The target is a ferritin-like domain-containing protein from Cytophagales.

Target sequence: MKFIQDLNELLVEQLKEQNDGERQQLEAFPKLRERTSSNELQKSIDHQLGTKRKHLQRIEQIFSLLQRNFHGEINKGVKGLLEEAEELAVRCTDAAVRDAGIITSIQHLCHHNMASYGTLSVFAKELRLLEIKELLGESLSEEKEIDLDLSILAKTHINPKAIH

Starting binder sequence: QRQSLESLLRRIEARRERIANRFFRFLQQVADSGPDDEDDEDSDERDLEYYRPYQEQLANLDEEIRELRAELAQ

In silico complex, binder last:
């Protein structure tokens, strides 16, 4: 267990956790996609996979700018959210209900990512690391867009079909 | 460095433009959906929920742009 003594160390440690979290999501989302029925939800997941690859590329760029190794730290929060997502999808037997559950799980992950990128961006600004702050802001903006698109999709196409 | 700040400003301006264009497209979609029932409270809540994320991001980027432009003017 490493102790964290200043904001720079906190930024680096939290970046490692975000990197691991994005990798876990990139690995898990194809399985969630296989459980979906809505074409629009499948398109959203395909877009998110591409977006997650961009997020990982930006994190790699950030560690290069910091001149640091970014050995993986396990993101326990994301691991737990993904385990819950898989459990919920298996338990939802109706296709529309399952799509609603998958959206719920993905939006939990989006908000976890938004909290992470938002606080990391503030840390970078406080440390006067403006290029790093902007890279994190780009990833934050993308998570916000995905979350909003999922809310619209759920309200207009998915949740009404799940009402029995 | 000034060159570094100019490159950063251009990058932030580009992100602002992309978000503004997305917001404009969202507003066109709302207008194209036709007139709403004026008593439809779900429509009003939807509009506020969907507008705020764009408005907050644009306001934050405008402040960042103002700050960088002020630094470059020194």
């Amino acid at each position: 267990m490493k102790f964290i003594q200043d904001l720079n160390e906190l930024l680096v440690e939290q970046l490692k956790e975000q990197n691991d979290g994005e990798r876990q999501q990139l690995e898990a989302f194809p399985k969630l996609r296989e459980r979906t029925s809505s074409n629009e939800l499948q398109k959203s997941i395909d877009h998110q996979l591409g977006t997650k690859r961009k997020h990982l590329q930006r994190i790699e760029q950030i560690f290069s700018l910091l001149q640091r190794n970014f050995h993986g730290e396990i993101n326990k929060g994301v691991k737990g959210l993904l385990e819950e997502a898989e459990e919920l999808a298996v338990r939802c037997t109706d296709a529309a209900v399952r799509d609603a559950g998958i959206i719920t799980s993905i939006q939990h992950l989006c908000h976890h990512n938004m909290a992470s990128y938002g606080t990391l961006s503030v840390f970078a600004k406080e440390l006067r690391l403006l290029e790093i702050k902007e890279l994190l802001g780009e990833s934050l903006s993308e998570e916000k867009e995905i979350d909003l698109d999922l809310s619209i999709l759920a309200k207009t196409h998915i949740n009404p079909k799940a009402i029995h | 460095q000034r060159q570094s700040l100019e490159s950063l400003l251009r990058r932030i301006e580009a992100r602002r433009e992309r978000i503004a264009n997305r917001f404009f497209r969202f507003l066109q979609q709302v207008a194209d959906s036709g007139p709403d029932d004026e008593d439809d409270e779900d429509s009003d809540e939807r509009d506020l929920e969907y507008y705020r994320p764009y408005q907050e991001q644009l306001a934050n980027l405008d402040e960042e742009i103002r700050e960088l432009r002020a630094e470059l003017a020194q």

Every structure here is computed, as is every verdict on whether an edit strengthens, weakens or preserves binding; nothing is measured.

Would ordering N21D, E49A and Y50R together give a better binder than the starting design? No, a far worse one is predicted. The binder's N21 and E49 have no steady target contact, while its Y50, on helix 2, rests against target L148 and I152. The variant finds no reliable pose, so no single edit can be blamed. The starting design remains the baseline.

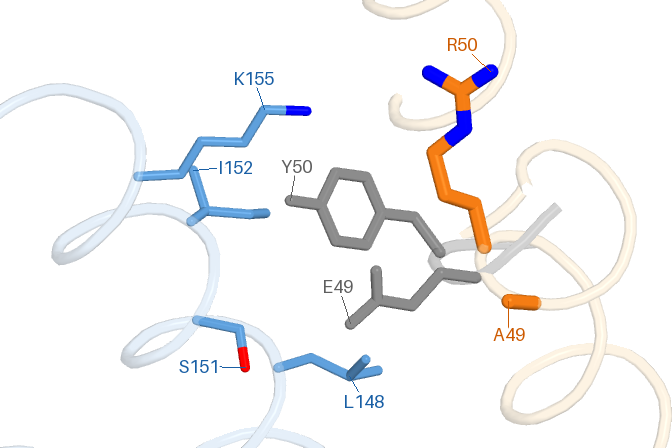
Y50R and E49A near target L148, S151, I152 and K155, with old side chains gray, new ones orange and target residues blue. The close-ups each come from a single predicted structure, whose polar contacts are dashed; the text follows the consensus of the predictions, so the two can differ.

Is P53F bad news for binding? No, good news: predicted binding rises sharply. The proline on binder helix 2 makes no lasting contact, whereas phenylalanine lies against target K144, E145 and L148. Its ring probably covers the leucine and the greasy stems of the two charged side chains, and removing proline may also steady the helix. P53F joins the baseline.

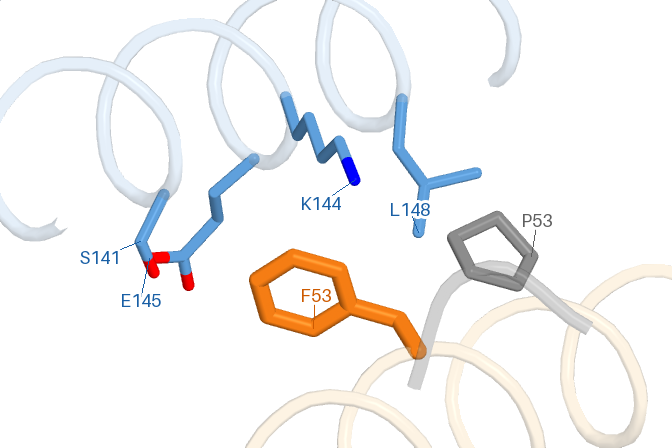
P53F beside target S141, K144, E145 and L148.

How would you characterise the outcome of I12K, R22N and D42Q? Predicted binding is greatly impaired. On binder helix 1, K12 keeps the isoleucine's contact with target E134 and adds a salt bridge, but N22 gives up arginine's bridge to target E145. Binder position 42 stays out of steady contact. A new charge pair does not guarantee a gain, and the baseline stands.

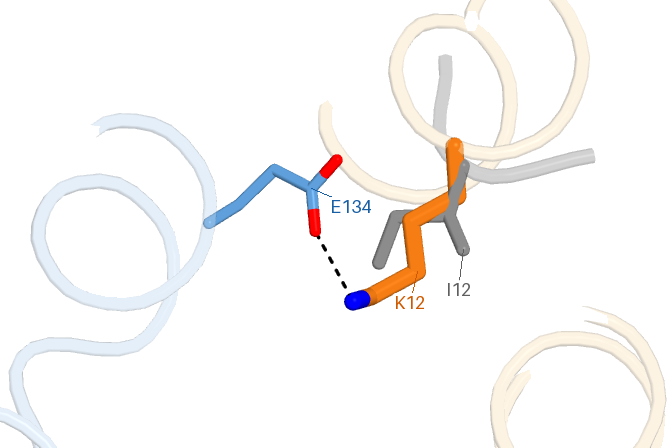
I12K beside target E134.

Could L8N and Y50I cost the binder some of its grip? Yes, the modelled grip loosens drastically, and no dependable pose emerges. In the baseline, binder L8 sits against target L130, E131 and E134, while binder Y50 covers target L148 and I152 and hydrogen-bonds to D149. Asparagine is more polar than leucine and isoleucine lacks tyrosine's reach and hydroxyl, so either edit could matter.

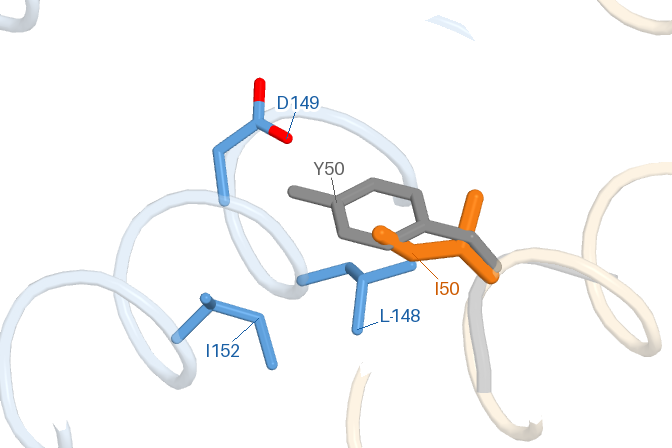
Y50I overlaid on the baseline pose, near target L148, D149 and I152.

What is the likely effect of R22Q and R46S? Likely no real change in predicted binding. Binder Q22 loses the salt bridge to target E145, and binder S46 keeps contact with target I152 but lets go of T156. Neither arginine appears essential, though both stay in the baseline.

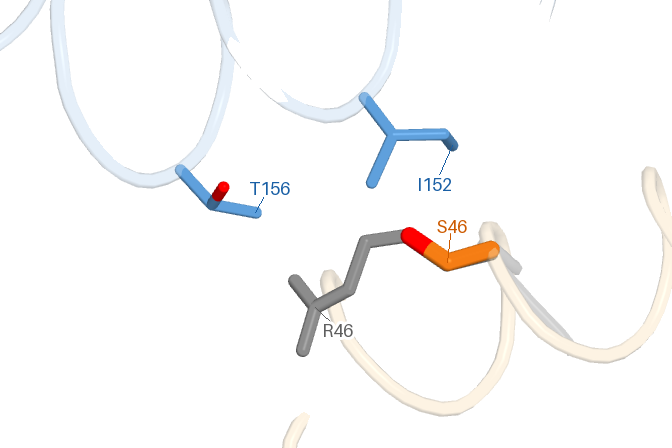
R46S near target I152 and T156.

Would R15K, E49M and F53K make a better binder? No, the prediction is far worse, without a trustworthy pose. The edits disturb binder R15, which bridges to target E134 and leans on E138, along with binder E49 and F53, which both touch target L148. Trading the ring for a positive charge beside target K144 is a plausible cause, but this round cannot isolate it.

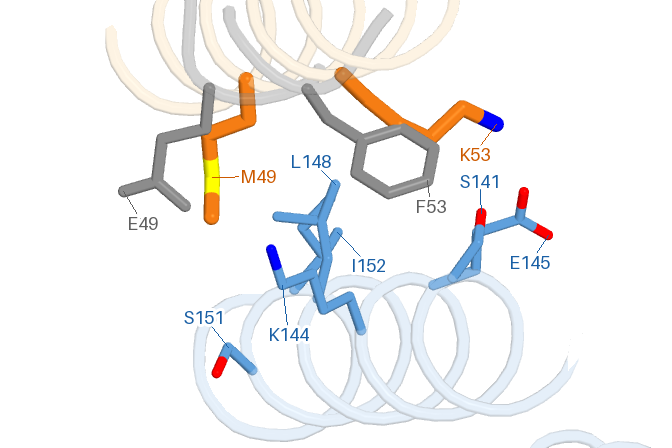
F53K and E49M near target K144, E145, L148 and I152.

Do R46N and E49A spell trouble for binding? No, predicted binding rises. Binder N46 retains contact with target I152 and swaps T156 for a hydrogen bond to K155. Binder A49 only brushes target L148, where the glutamate packed against it. The new bond may help, as may removing an acid from beside a leucine. Both edits enter the baseline, with the credit undivided.

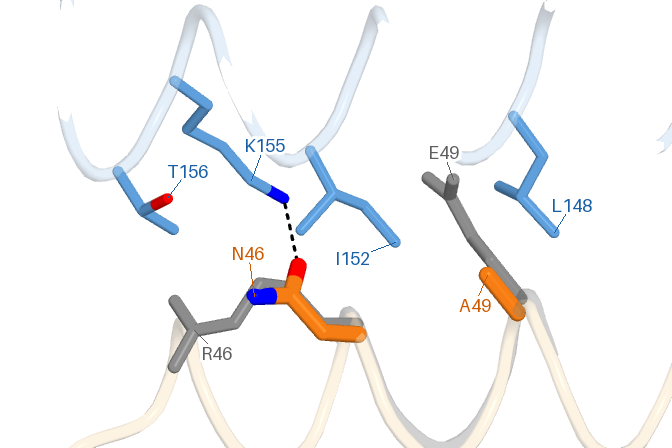
R46N and E49A near target L148, I152, K155 and T156.

How does binding fare with I12L, D42E and E64V? It is predicted to be impaired. Binder L12 meets target E134 as isoleucine does, and binder position 42 still only grazes the target. Binder V64 escapes the like charge of target E134 but forfeits the salt bridge to K133. The binder's bridges from E45 to target K155 and from E67 to target K125 also vanish, which may contribute.

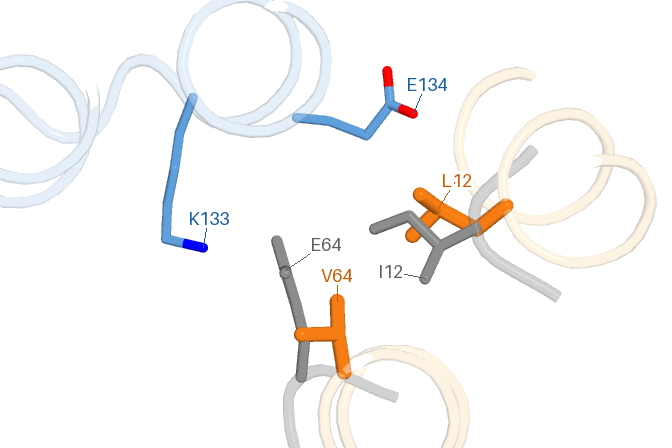
E64V and I12L near target K133 and E134.

Could R11K and R22N weaken the binder's hold? No, the computed grip stays about as before, and the baseline is kept. Binder K11 preserves the salt bridge to target E131, so either positive side chain seems to serve. Binder N22 drops the bridge to target E145 at little apparent cost, which points toward I12K or D42Q in the third round's loss.

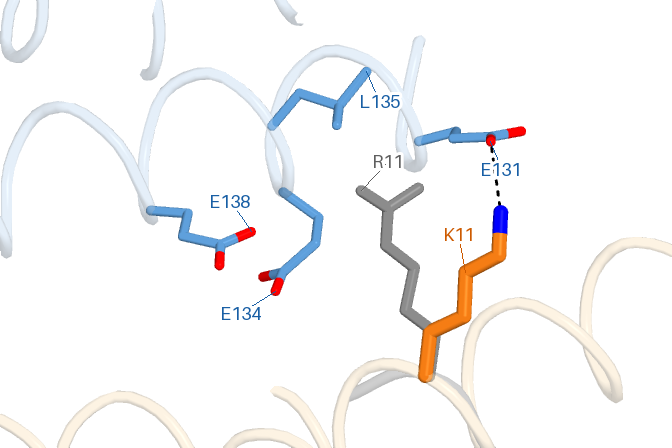
R11K near target E131, E134, L135 and E138.

What should we expect from F53G? A large loss in predicted binding. Glycine leaves nothing to press against target K144, E145 and L148. The pose shifts, and binder L8 and R11 both leave target E131. This lone edit suggests that the ring anchors the interface, although glycine may also loosen the helix.

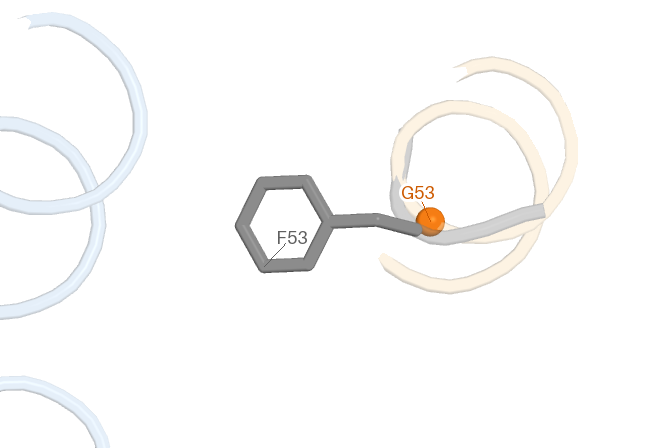
F53G with the baseline binder overlaid on the variant's pose, and no target residue near enough to draw.

Would ordering R11W, I12K and N46Y yield a better binder? No, a far worse one is expected. Binder W11 touches target E131 without arginine's salt bridge, and binder Y46 gains target T156 but loses the hydrogen bond to K155. Binder K12 again pairs with target E134, now also near the like charge of K133. Both rounds containing I12K fare badly, though neither tests it alone.

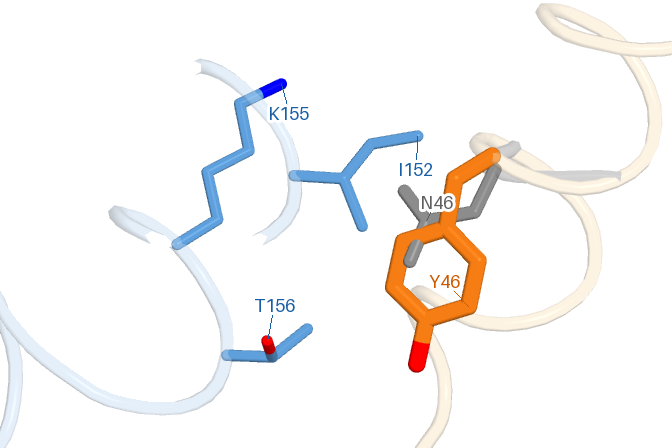
N46Y near target I152, K155 and T156.

Are R22E and E56A bad news for binding? Yes, predicted binding suffers. Binder E22 puts a negative charge beside target E145, and binder A56 abandons the salt bridge to target K144. Since earlier rounds tolerate losing the bridge at position 22, the new repulsion or the loss of E56 is the likelier cause.

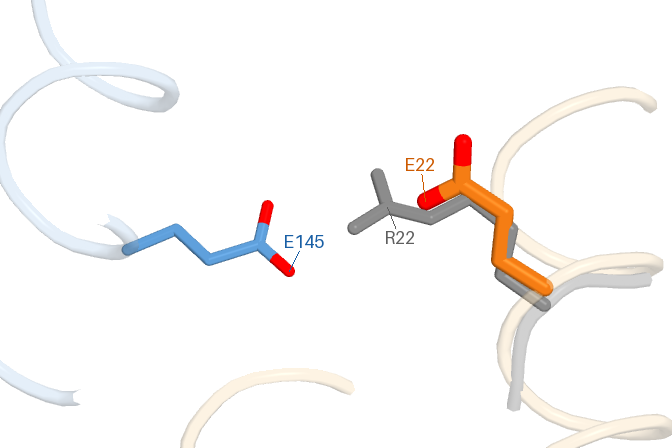
R22E beside target E145.

How would you describe the outcome of R22Y? Modelled binding is severely impaired. The binder's tyrosine replaces the salt bridge to target E145 with packing against E145, L148 and D149, plus a hydrogen bond to D149. However, the pose moves, binder L8 and R11 part from target E131, and binder E45 parts from target K155. The ring may fit only by displacing the rest of the binder.

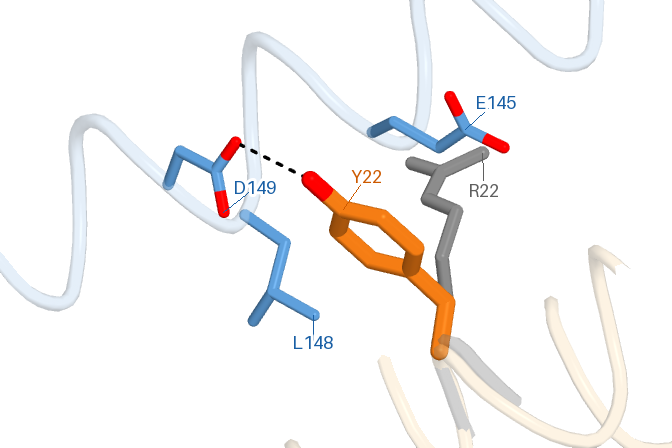
R22Y near target E145, L148 and D149, with the baseline binder overlaid on the variant's pose.

Could I12H, F53S and E56Q cost the binder some grip? Yes, the predicted grip loosens greatly, and no convincing pose remains. The edits replace the binder's isoleucine against target E134, its ring over target K144, E145 and L148, and its acid paired with target K144. Given the F53G result, losing the ring may be enough, but the other edits could contribute.

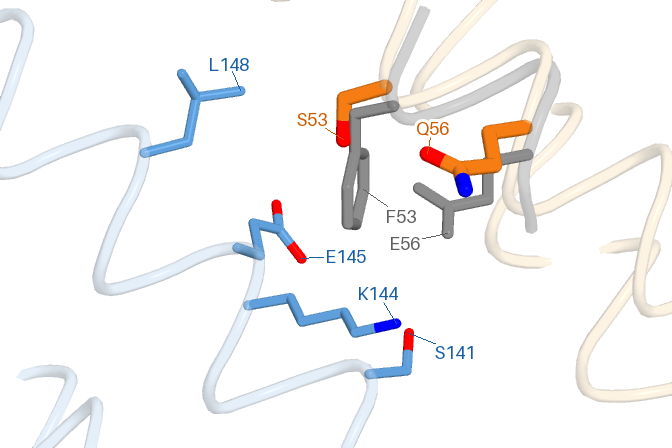
F53S and E56Q near target S141, K144, E145 and L148.

What is Y54Q likely to do? It is predicted to weaken binding. The binder's tyrosine only skims target E145, and glutamine has no steady contact. The hydrogen bond from binder N46 to target K155 also disappears. Direct contacts explain little here; perhaps the ring supports the binder's own structure.

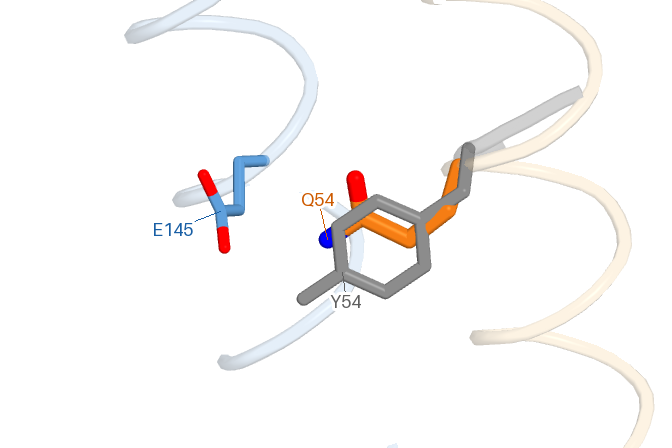
Y54Q near target E145.

Would Y50R alone give a better binder? No, an equivalent one is predicted, so the baseline keeps tyrosine. The binder's arginine stays against target L148, loses I152 and turns the hydrogen bond with D149 into a salt bridge. The charge pair seems to offset the lost packing. Y50R may therefore not explain the first round, though that baseline was different.

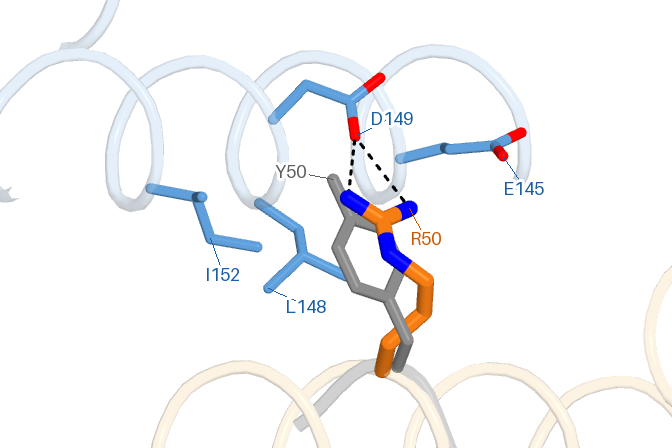
Y50R near target E145, L148, D149 and I152.

Are L8R, R11Q and R15Y bad news for binding? Yes, predicted binding suffers heavily, with no credible pose. On binder helix 1, a charge replaces the leucine against target L130, E131 and E134, and the arginines bridging to target E131 and E134 both go. This acidic patch probably needs well-placed positive charges, but the edits cannot be separated.

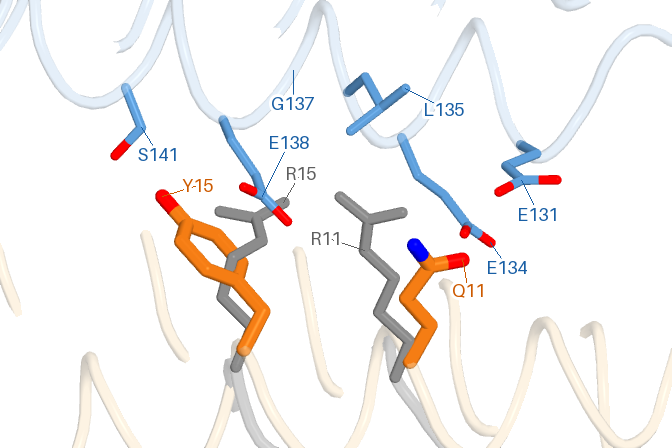
R15Y and R11Q near target E131, E134, E138 and S141.

How would you characterise the outcome of S4R, S33A and E64S? Predicted binding is improved. Binder R4 bridges to target E131, where serine had no steady contact, and binder position 33 remains unengaged. Binder S64 hydrogen-bonds to target E134 instead of bringing a like charge near it, while binder E67 takes over the bridge to target K133. Better charge matching may explain the gain, though no edit is isolated. All three join the baseline.

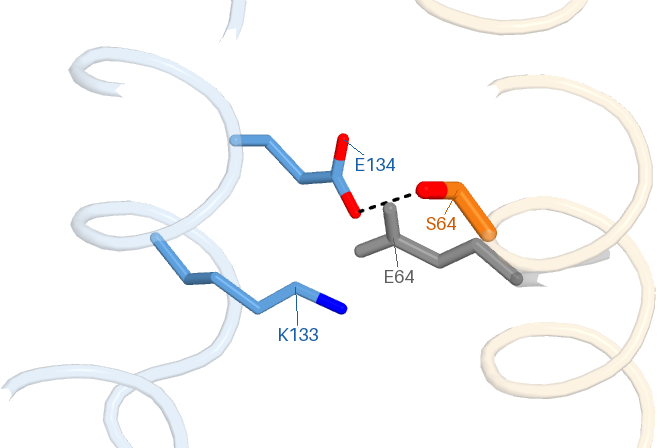
E64S near target K133 and E134.

Could Y50R and E67D loosen the binder's grip? No, the computed grip is about unchanged, and the baseline stands. Binder R50 again trades target I152 for a salt bridge to D149. The shorter binder D67 loses the bridges to target K125 and K133 but also avoids the like charge of E134. Binder S64 gains a hydrogen bond to target K133, perhaps compensating.

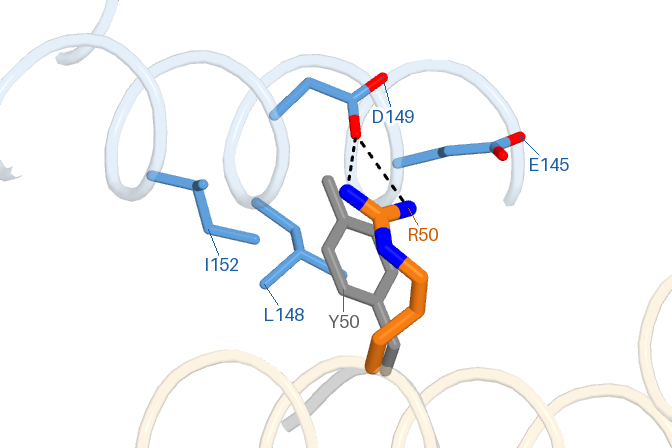
Y50R near target E145, L148, D149 and I152.

The best design overall carries S4R, S33A, R46N, E49A, P53F and E64S, and is predicted to bind far better than the starting design.

Final binder sequence: QRQRLESLLRRIEARRERIANRFFRFLQQVADAGPDDEDDEDSDENDLAYYRFYQEQLANLDESIRELRAELAQ

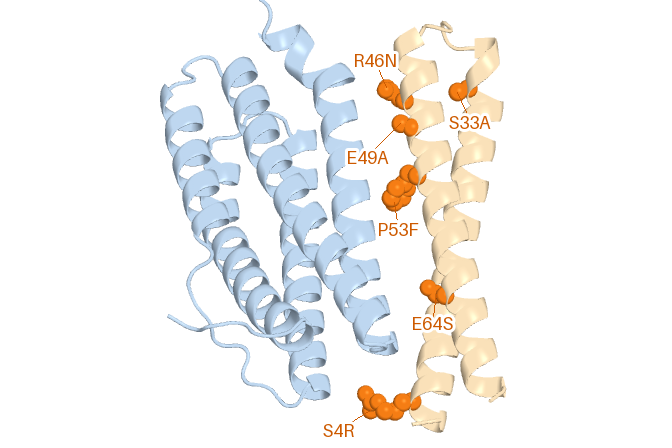
The final complex, with the target pale blue, the binder pale orange and the side chains that differ from the start as orange spheres.

The predictions favor, above all, phenylalanine at binder position 53, covering target K144, E145 and L148. Nearby, they favor tyrosine or arginine at binder position 50 facing target L148 and D149, tyrosine at 54, and asparagine at 46 together with alanine at 49. Toward the target's acidic E131, E134 and E138, they favor positive side chains at binder positions 4, 11 and 15, interspersed with hydrophobic L8 and I12, although this evidence comes from combined edits. Binder E56 appears to suit target K144, and a small polar side chain at binder position 64 appears to suit target E134.

The predictions argue against removing the ring at binder position 53 or adding tyrosine at 22, and less firmly against an acid at 22, lysine at 12, or polar and charged replacements at 8. Extra contacts seem useful only when the rest of the interface stays in place.